Designing a nanobody against the bacterial flagellar protein FlgN

Target, FlgN: MPDSPTLLDLFAEDIGHANQLLQLVDEEFQALERRELPVLQQLLGAKQPLMQQLERNGRARAEILREAGVSLDREGLARYARERADGAELLARGDELGELLERCQQANLRNGRIIRANQASTGSLLNILRGQDAPSLYDSRGGTASSSRQRPLSQA

Starting nanobody (numbered sequentially, not by an antibody scheme): EVQLQASGGGFVQPGGSLRLSCAASGSTSSIYNPGWFRQAPGKEREFVSAIMVFFLSPSYYADSVKGRFTISRDNSKNTVYLQMNSLRAEDTATYYCAPTTMSQFGFYASYWGQGTQVTVSS

Predicted starting complex, target first:
């Protein structure tokens, strides 16, 4: 019967989850550029469970550090790792996960800026995103004629 | 930098509902992930809920509130809401909203506005 996961186990799991999340956010970037709206919906569904898992495991790691009486940051991890046989590996895995999460955040902010820029030039993407009942900081073109299916006048 | 202010707390009986508001001001052109945190007396601040994907708004919830709380955003008012249903005594806390970051130690915010008190008692 397995024991509760160790701090190292929790880091290893989430390095995998964060790599998967980063890949999905990069695929979202490509789908935004190509306006592949069904792909965007699929990617949203895939990202949500990864984020929930990252939050749960991050809280489990925080509880381990809290019980050891250290701060919930890299300094606290370094103190926890001091004099442990696995201390160097703990620090390396913690740094690896932190760097991956920062990359995920930067890629997500990049994608948000693209969505904002596209709102100014086309209404179609915004209408589809709003149709999912998502609140959006880029609201509002509630205005008029926001939908146009634009089929060229055919003279072909 | 966006400034976030929580409001709407109050006294409610167990099983009741409240809706908290989080108003954004300052640089509203900033892209950020809004989140709710709470702190009960004598306890550390804990994550409650967040919206972590811009424009496609998947909502994330702590296990203790899942199914009872709903986070939402009204962009026309620059406001985020926390609808809290089926309230229990253990939901009593000061609630805060803040721009939220995911770290290797969970969801976190590095700064906060004033909170709003929610008290659930018979």
């Amino acid at each position: 019967m397995p024991d509760s996961p160790t701090l190292l186990d929790l880091f290893a799991e989430d390095i995998g989850h964060a790599n998967q999340l980063l890949q999905l956010v990069d695929e979202e970037f490509q789908a935004l550029e190509r306006r592949e709206l069904p792909v965007l919906q699929q990617l949203l569904g895939a990202k949500q469970p990864l984020m929930q898992q990252l939050e749960r495991n991050g809280r489990a790691r925080a509880e381990i550090l809290r019980e050891a009486g250290v701060s919930l940051d890299r300094e606290g991890l370094a103190r926890y790792a001091r004099e442990r046989a696995d201390g160097a590996e703990l620090l390396a895995r913690g740094d690896e996960l932190g760097e991956l999460l920062e990359r995920c955040q930067q890629a997500n902010l990049r994608n948000g800026r693209i969505i904002r820029a596209n709102q100014a030039s086309t209404g179609s993407l915004l209408n589809i995103l709003r149709g999912q009942d998502a609140p959006s900081l880029y609201d509002s073109r509630g205005g008029t004629a926001s939908s146009s299916r634009q089929r060229p006048l055919s003279q072909a | 930098e966006v400034q976030l202010q929580a409001s709407g707390g109050g006294f409610v009986q167990p099983g009741g509902s409240l809706r908290l508001s989080c108003a954004a001001s300052g640089s509203t052109s900033s892209i950020y992930n809004p989140g709710w945190f709470r702190q009960a007396p004598g306890k550390e601040r804990e994550f409650v809920s967040a919206i972590m994907v811009f424009f496609l708004s998947p909502s994330y919830y702590a296990d203790s509130v899942k199914g009872r709380f709903t986070i939402s955003r009204d962009n026309s008012k620059n406001t985020v809401y926390l609808q809290m249903n089926s309230l229990r005594a253990e939901d009593t806390a000061t609630y805060y909203c803040a721009p939220t970051t995911m770290s290797q130690f969970g969801f976190y915010a590095s700064y906060w506005g004033q909170g709003t008190q929610v008290t659930v008692s018979s």

All structures and binding outcomes here are computed predictions rather than measurements.

1. I31M+P58R is predicted to be deleterious relative to the starting design. In CDR1, I31 rests against target L109 and R116, whereas methionine finds no lasting partner. In CDR2, arginine keeps P58's contact with target Q48 but loses target L44. The binder shifts, and its F54 leaves target G112. Lost nonpolar packing is a plausible cause, though either replacement could be responsible.

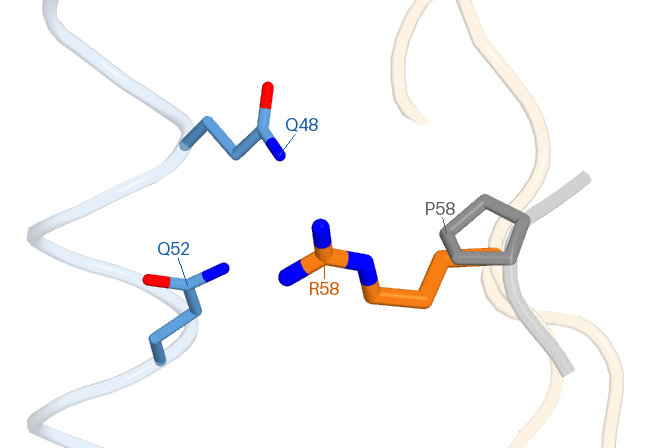
P58R near target Q48 and Q52, with the old binder overlaid on the new pose (old side chain gray, new orange, target residues blue). Each close-up shows one of several predicted models, with close polar atoms joined by dashes; some don't hold up in repeat predictions, and the text doesn't count them.

2. S30A+F55I+S103L+F105Y is expected to hurt badly. Binder S30, F55 and S103 only graze the target, but F105 in CDR3 sits against target L65, L72, D73 and L77. Adding a hydroxyl in that leucine-rich patch could be costly. However, the mutant cannot be placed reliably, so there are no new contacts to test that idea.

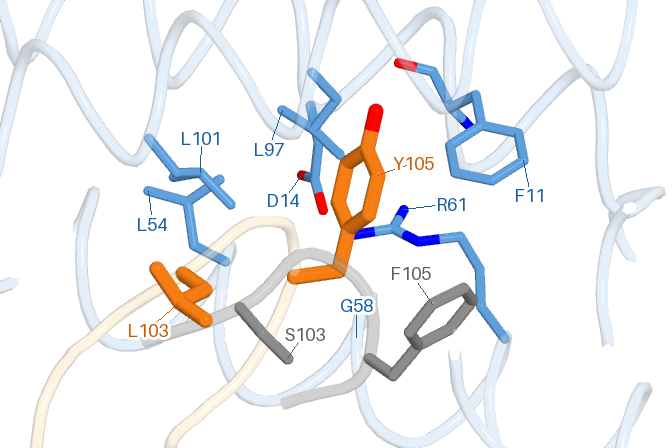
F105Y and S103L overlaid on the earlier pose, near target F11, L54, R61, L97 and L101.

3. Y32G is predicted to be neutral, and the start remains the running best. Neither tyrosine nor glycine at this CDR1 position holds a steady contact with FlgN, so the ring appears dispensable. The binder does move, separating its F47 from target E55 and its L56 from target L44, at no evident net cost.

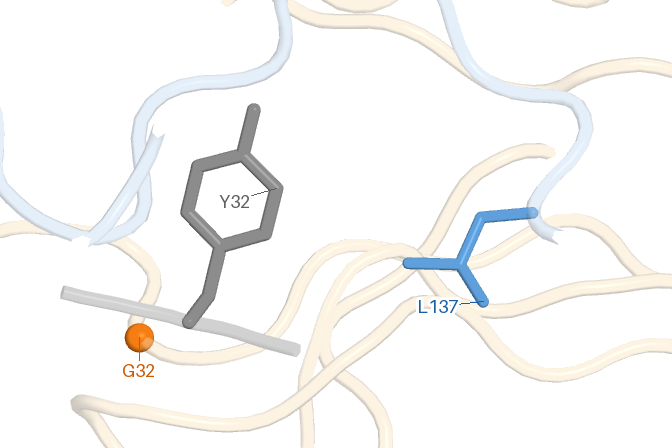
Y32G, shown with target L137.

4. For S29G+S59R, the prediction is strongly deleterious. S29 in CDR1 has a backbone hydrogen bond with target R116, and S59 in CDR2 brushes target Q48 and Q52. The mutant adopts a different pose in which neither new residue stays in contact. Glycine's flexibility or arginine's bulk and charge might disfavor the original arrangement.

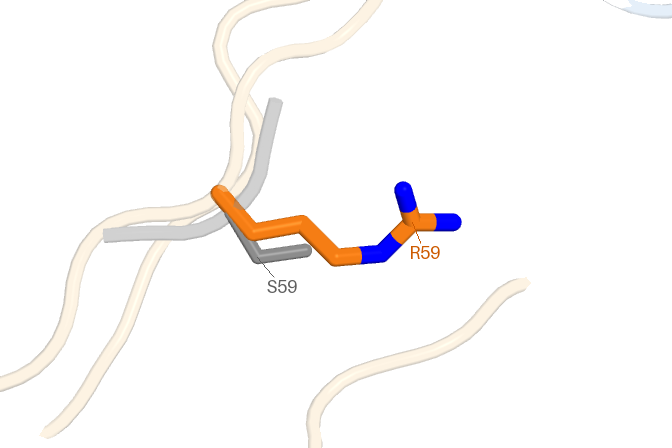
S59R with the old binder overlaid on the new pose and no target residue near enough to draw.

5. S59T+F105Y is expected to hurt severely. No dependable pose emerges to show what becomes of S59's light contacts or F105's packing among the target leucines. Because S59T is a modest change and F105Y also appears in mutant 2, suspicion falls on the tyrosine, although it is not tested alone.

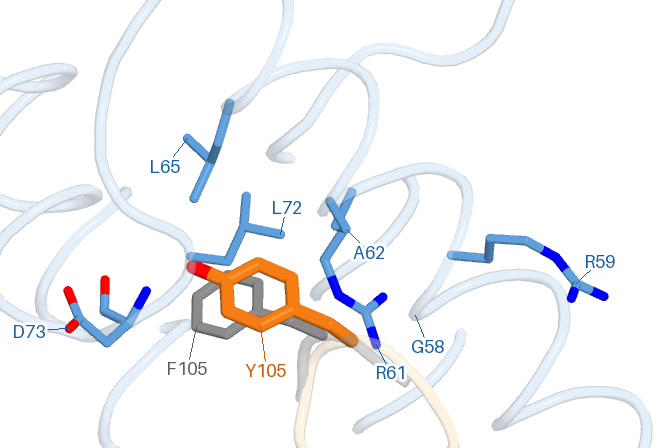
F105Y overlaid on the earlier pose, near target R61, A62, L65, L72 and D73.

6. I31R+G106L is predicted to be strongly deleterious, and the mutant's placement is uncertain. Replacing I31 would put a positive charge beside target R116. G106 in CDR3 just reaches target G58 and R59, where a leucine may not fit against the helix. Repulsion and crowding are both reasonable guesses.

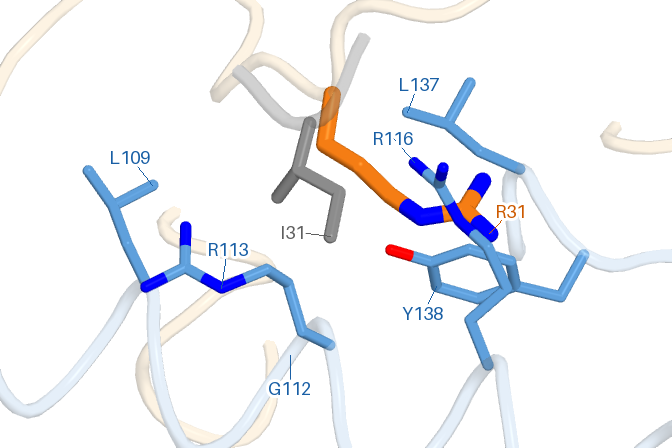
I31R overlaid on the earlier pose, near target L109, G112, R113 and R116.

7. T101R+M102L is predicted to be beneficial and becomes the running best. In CDR3, T101 hardly reaches target Q105, while the longer arginine forms a salt bridge with target E102. Binder L102 keeps methionine's packing against target M51, L54 and L101 and adds target E55, which binder F47 releases as the pose shifts. A new charge pair beside preserved hydrophobic packing probably explains the gain, but the credit cannot be divided.

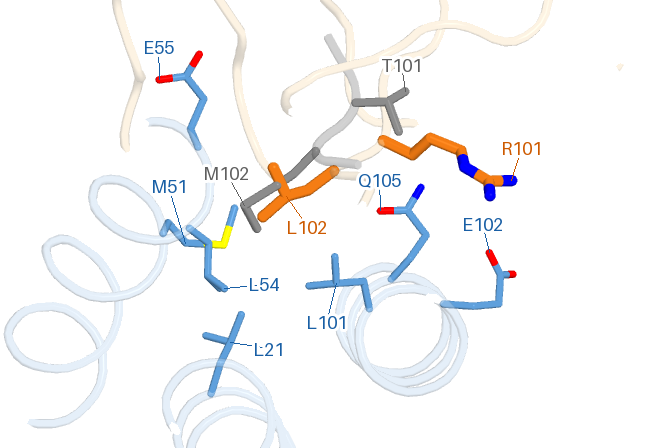
T101R and M102L with target M51, L54, E55, L101, E102 and Q105.

8. M52H+Q104W comes out neutral in the prediction and is not kept. Binder position 52 trades packing on target M51 for a hydrogen bond to target D133. In CDR3, tryptophan loses glutamine's hydrogen bond to the target G94 backbone, retains target F11, L97 and the backbone bond with R61, and adds target L65, D73 and L77. As the pose shifts, binder V53 and F54 gain packing, while binder P58 loses target L44 and binder F105 cedes target L65 and D73. The gains and losses may cancel.

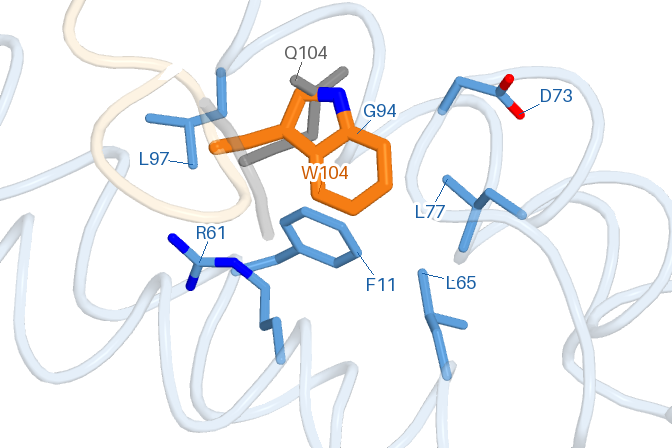
Q104W among target F11, R61, L65, D73, L77, G94 and L97.

9. S30R+L56I+P58A+F105V is expected to hurt greatly, and it yields no trustworthy pose. In the running best, L56 and P58 both lean on target L44, and F105 covers target R61, A62, L65, L72 and D73. Alanine and valine would fill less space, while binder R30 would lie near the like-charged target R116. Any of these could contribute.

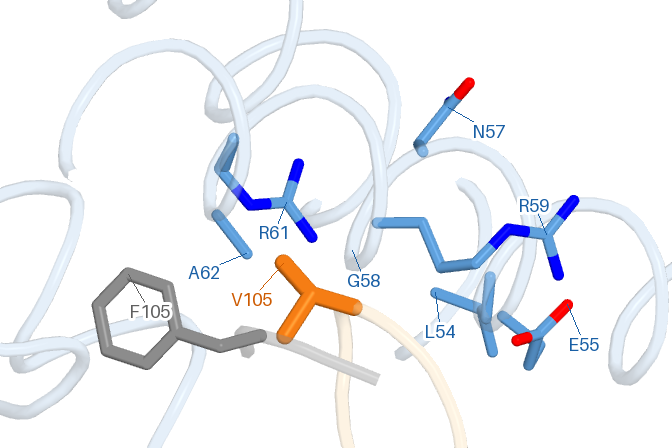
F105V overlaid on the earlier pose, near target G58, R59, R61 and A62.

10. On its own, S57G is predicted to be deleterious. This CDR2 serine only skims target Y138, glycine has no stable contact, and the pose shifts. So faint a contact does not explain the result, though a more flexible loop might.

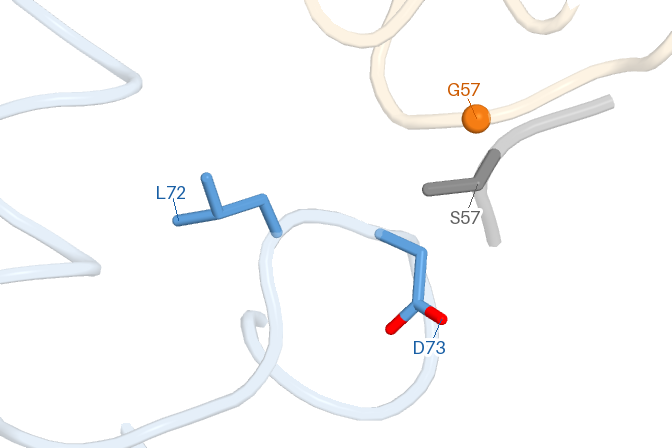
S57G with target L72 and D73, the old binder overlaid on the new pose.

11. P58S is expected to hurt. Proline lies against target L44 and Q48, whereas serine keeps only Q48 in a shifted pose. Arginine loses the same leucine contact in mutant 1, which suggests that proline's nonpolar ring, its restraint of the CDR2 backbone, or both suit this site.

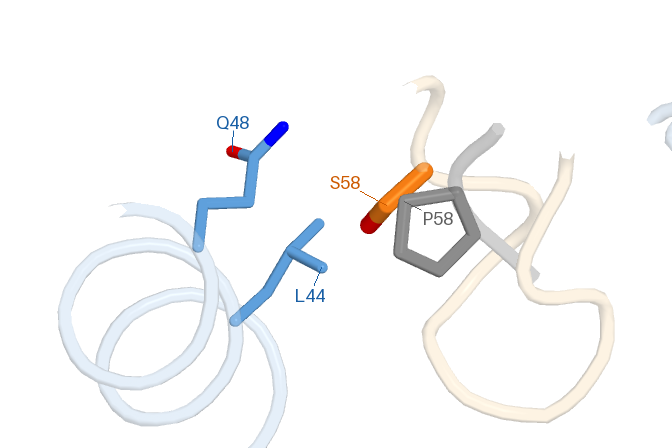
P58S beside target L44 and Q48.

12. S29D+S30D+L56G+Q104W is expected to help, and all four replacements join the running best. Binder D29 turns a glancing contact with target R116 into a backbone hydrogen bond, while D30 remains at that arginine's edge, where negative charge may be welcome. G56 gives up leucine's packing on target L44 and L126, only brushing the former. W104 again spreads over target F11, L65, D73, L77 and L97, taking L65 and D73 from binder F105. Elsewhere, binder F54 gains target V25 and binder L102 loses target E55. Since Q104W is also part of neutral mutant 8, it cannot be assumed to drive the gain.

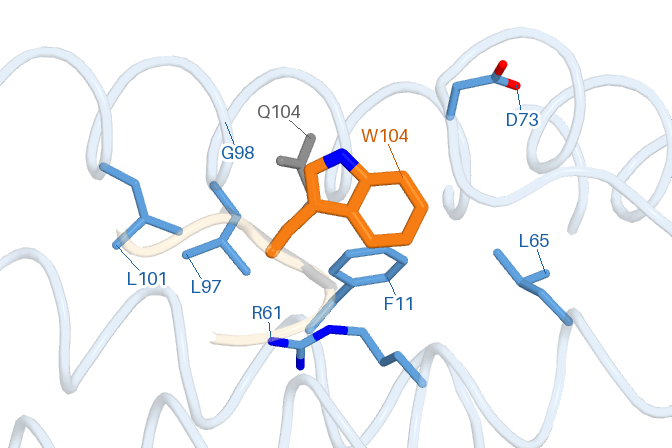
Q104W with target F11, R61, L65, D73 and L97.

13. The prediction for S103V+W104Y+G106E+F107W is strongly deleterious, with no reliable pose. Tyrosine may fill W104's hydrophobic site less fully, and glutamate at binder 106 would add bulk and negative charge near target E55. Binder F107, which lies on target M51 and E55, grows larger, while S103, lightly touching target L101, becomes branched. These CDR3 effects cannot be separated.

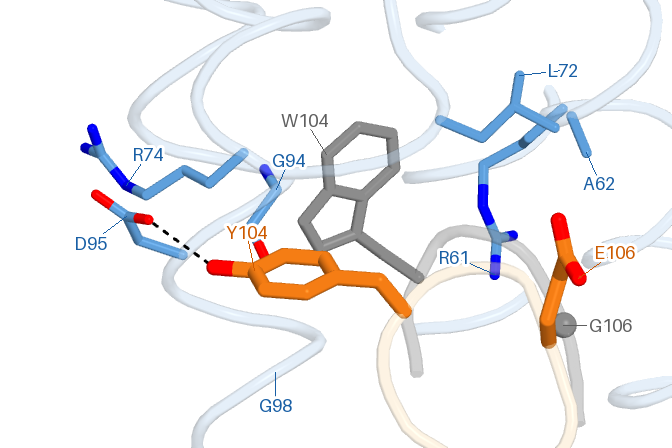
W104Y and G106E with target R61, A62, L72, R74 and G94.

14. F55G+G106Q is expected to hurt substantially. In the running best, F55 lies against target E28, L37, L40 and Q41 and has a backbone hydrogen bond with E28. Glycine offers only a backbone bond with target Q48. Binder Q106 replaces glycine's faint contacts with a hydrogen bond to the target L72 backbone. In the shifted pose, binder F105 regains target D73, but binder F54 and P58 lose packing. The new bonds apparently cannot make up for the lost CDR2 surface, though Q106 may also do harm itself.

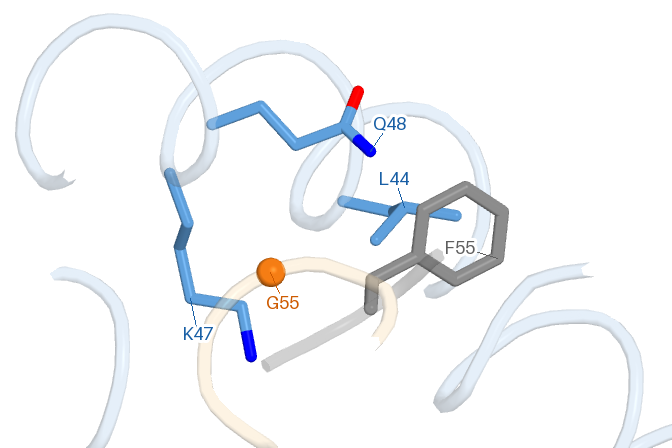
F55G near target L44, K47 and Q48, with the old binder overlaid on the new pose.

15. F54S is predicted to be beneficial and is carried forward. The CDR2 phenylalanine presses against target V25, K47, M51 and N108, whereas serine hydrogen-bonds to K47 and N108. Binder Y60 gains a hydrogen bond to target Q48, although binder M52 loses target M51 and binder P58 loses target Q48. This single replacement earns the credit, probably because a small hydroxyl satisfies polar groups that the ring merely covers.

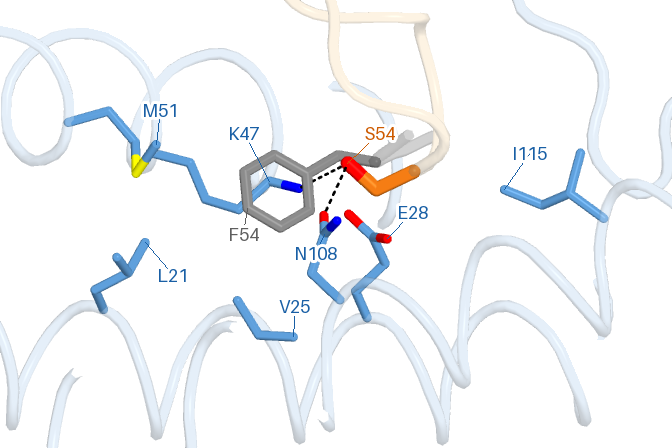
F54S with target V25, K47, M51 and N108.

The best design overall is mutant 15, which carries S29D+S30D+F54S+L56G+T101R+M102L+Q104W and is predicted to be far better than the start.

Its sequence: EVQLQASGGGFVQPGGSLRLSCAASGSTDDIYNPGWFRQAPGKEREFVSAIMVSFGSPSYYADSVKGRFTISRDNSKNTVYLQMNSLRAEDTATYYCAPTRLSWFGFYASYWGQGTQVTVSS

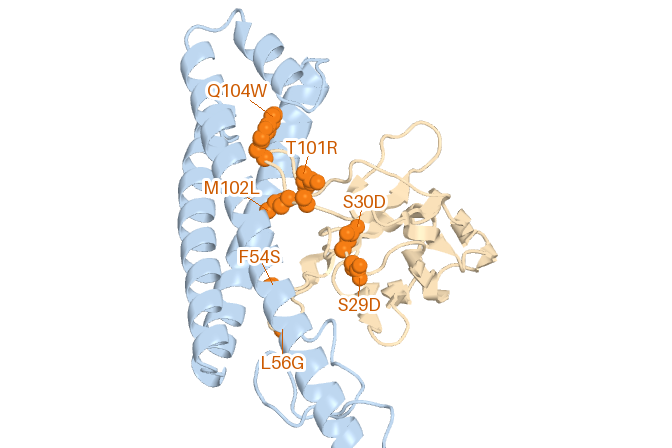
The whole final complex, with the target pale blue, the binder pale orange and side chains that differ from the start as orange spheres.

Against FlgN, the predictions favor a largely hydrophobic CDR3. In the final model, binder W104 covers target F11, L65, L77 and L97, binder F105 meets target L72, and binder L102 and F107 lie over target M51 and E55. Binder R101 arrives in a beneficial pair, but its salt bridge is not among the final contacts.

In CDR2, they favor a small hydrogen-bonding residue at 54 facing target K47 and N108, an aromatic at 55 against target L37 and L40, serine over glycine at 57, and proline at 58 on target L44. Of these, positions 54, 57 and 58 have the support of single replacements. In CDR1, the favored combination puts acidic residues near target R116 and nonpolar I31 against target L109. The binder's framework also contributes, with Y60 on target Q48, M51 and Q52, and E44 and D63 paired with target R66 and R59, respectively.

The predictions argue against replacing binder F105, adding a side chain at G106, stripping the ring from F55, or placing arginine near target R116. Each of those warnings comes from combined replacements, so the individual blame remains an inference.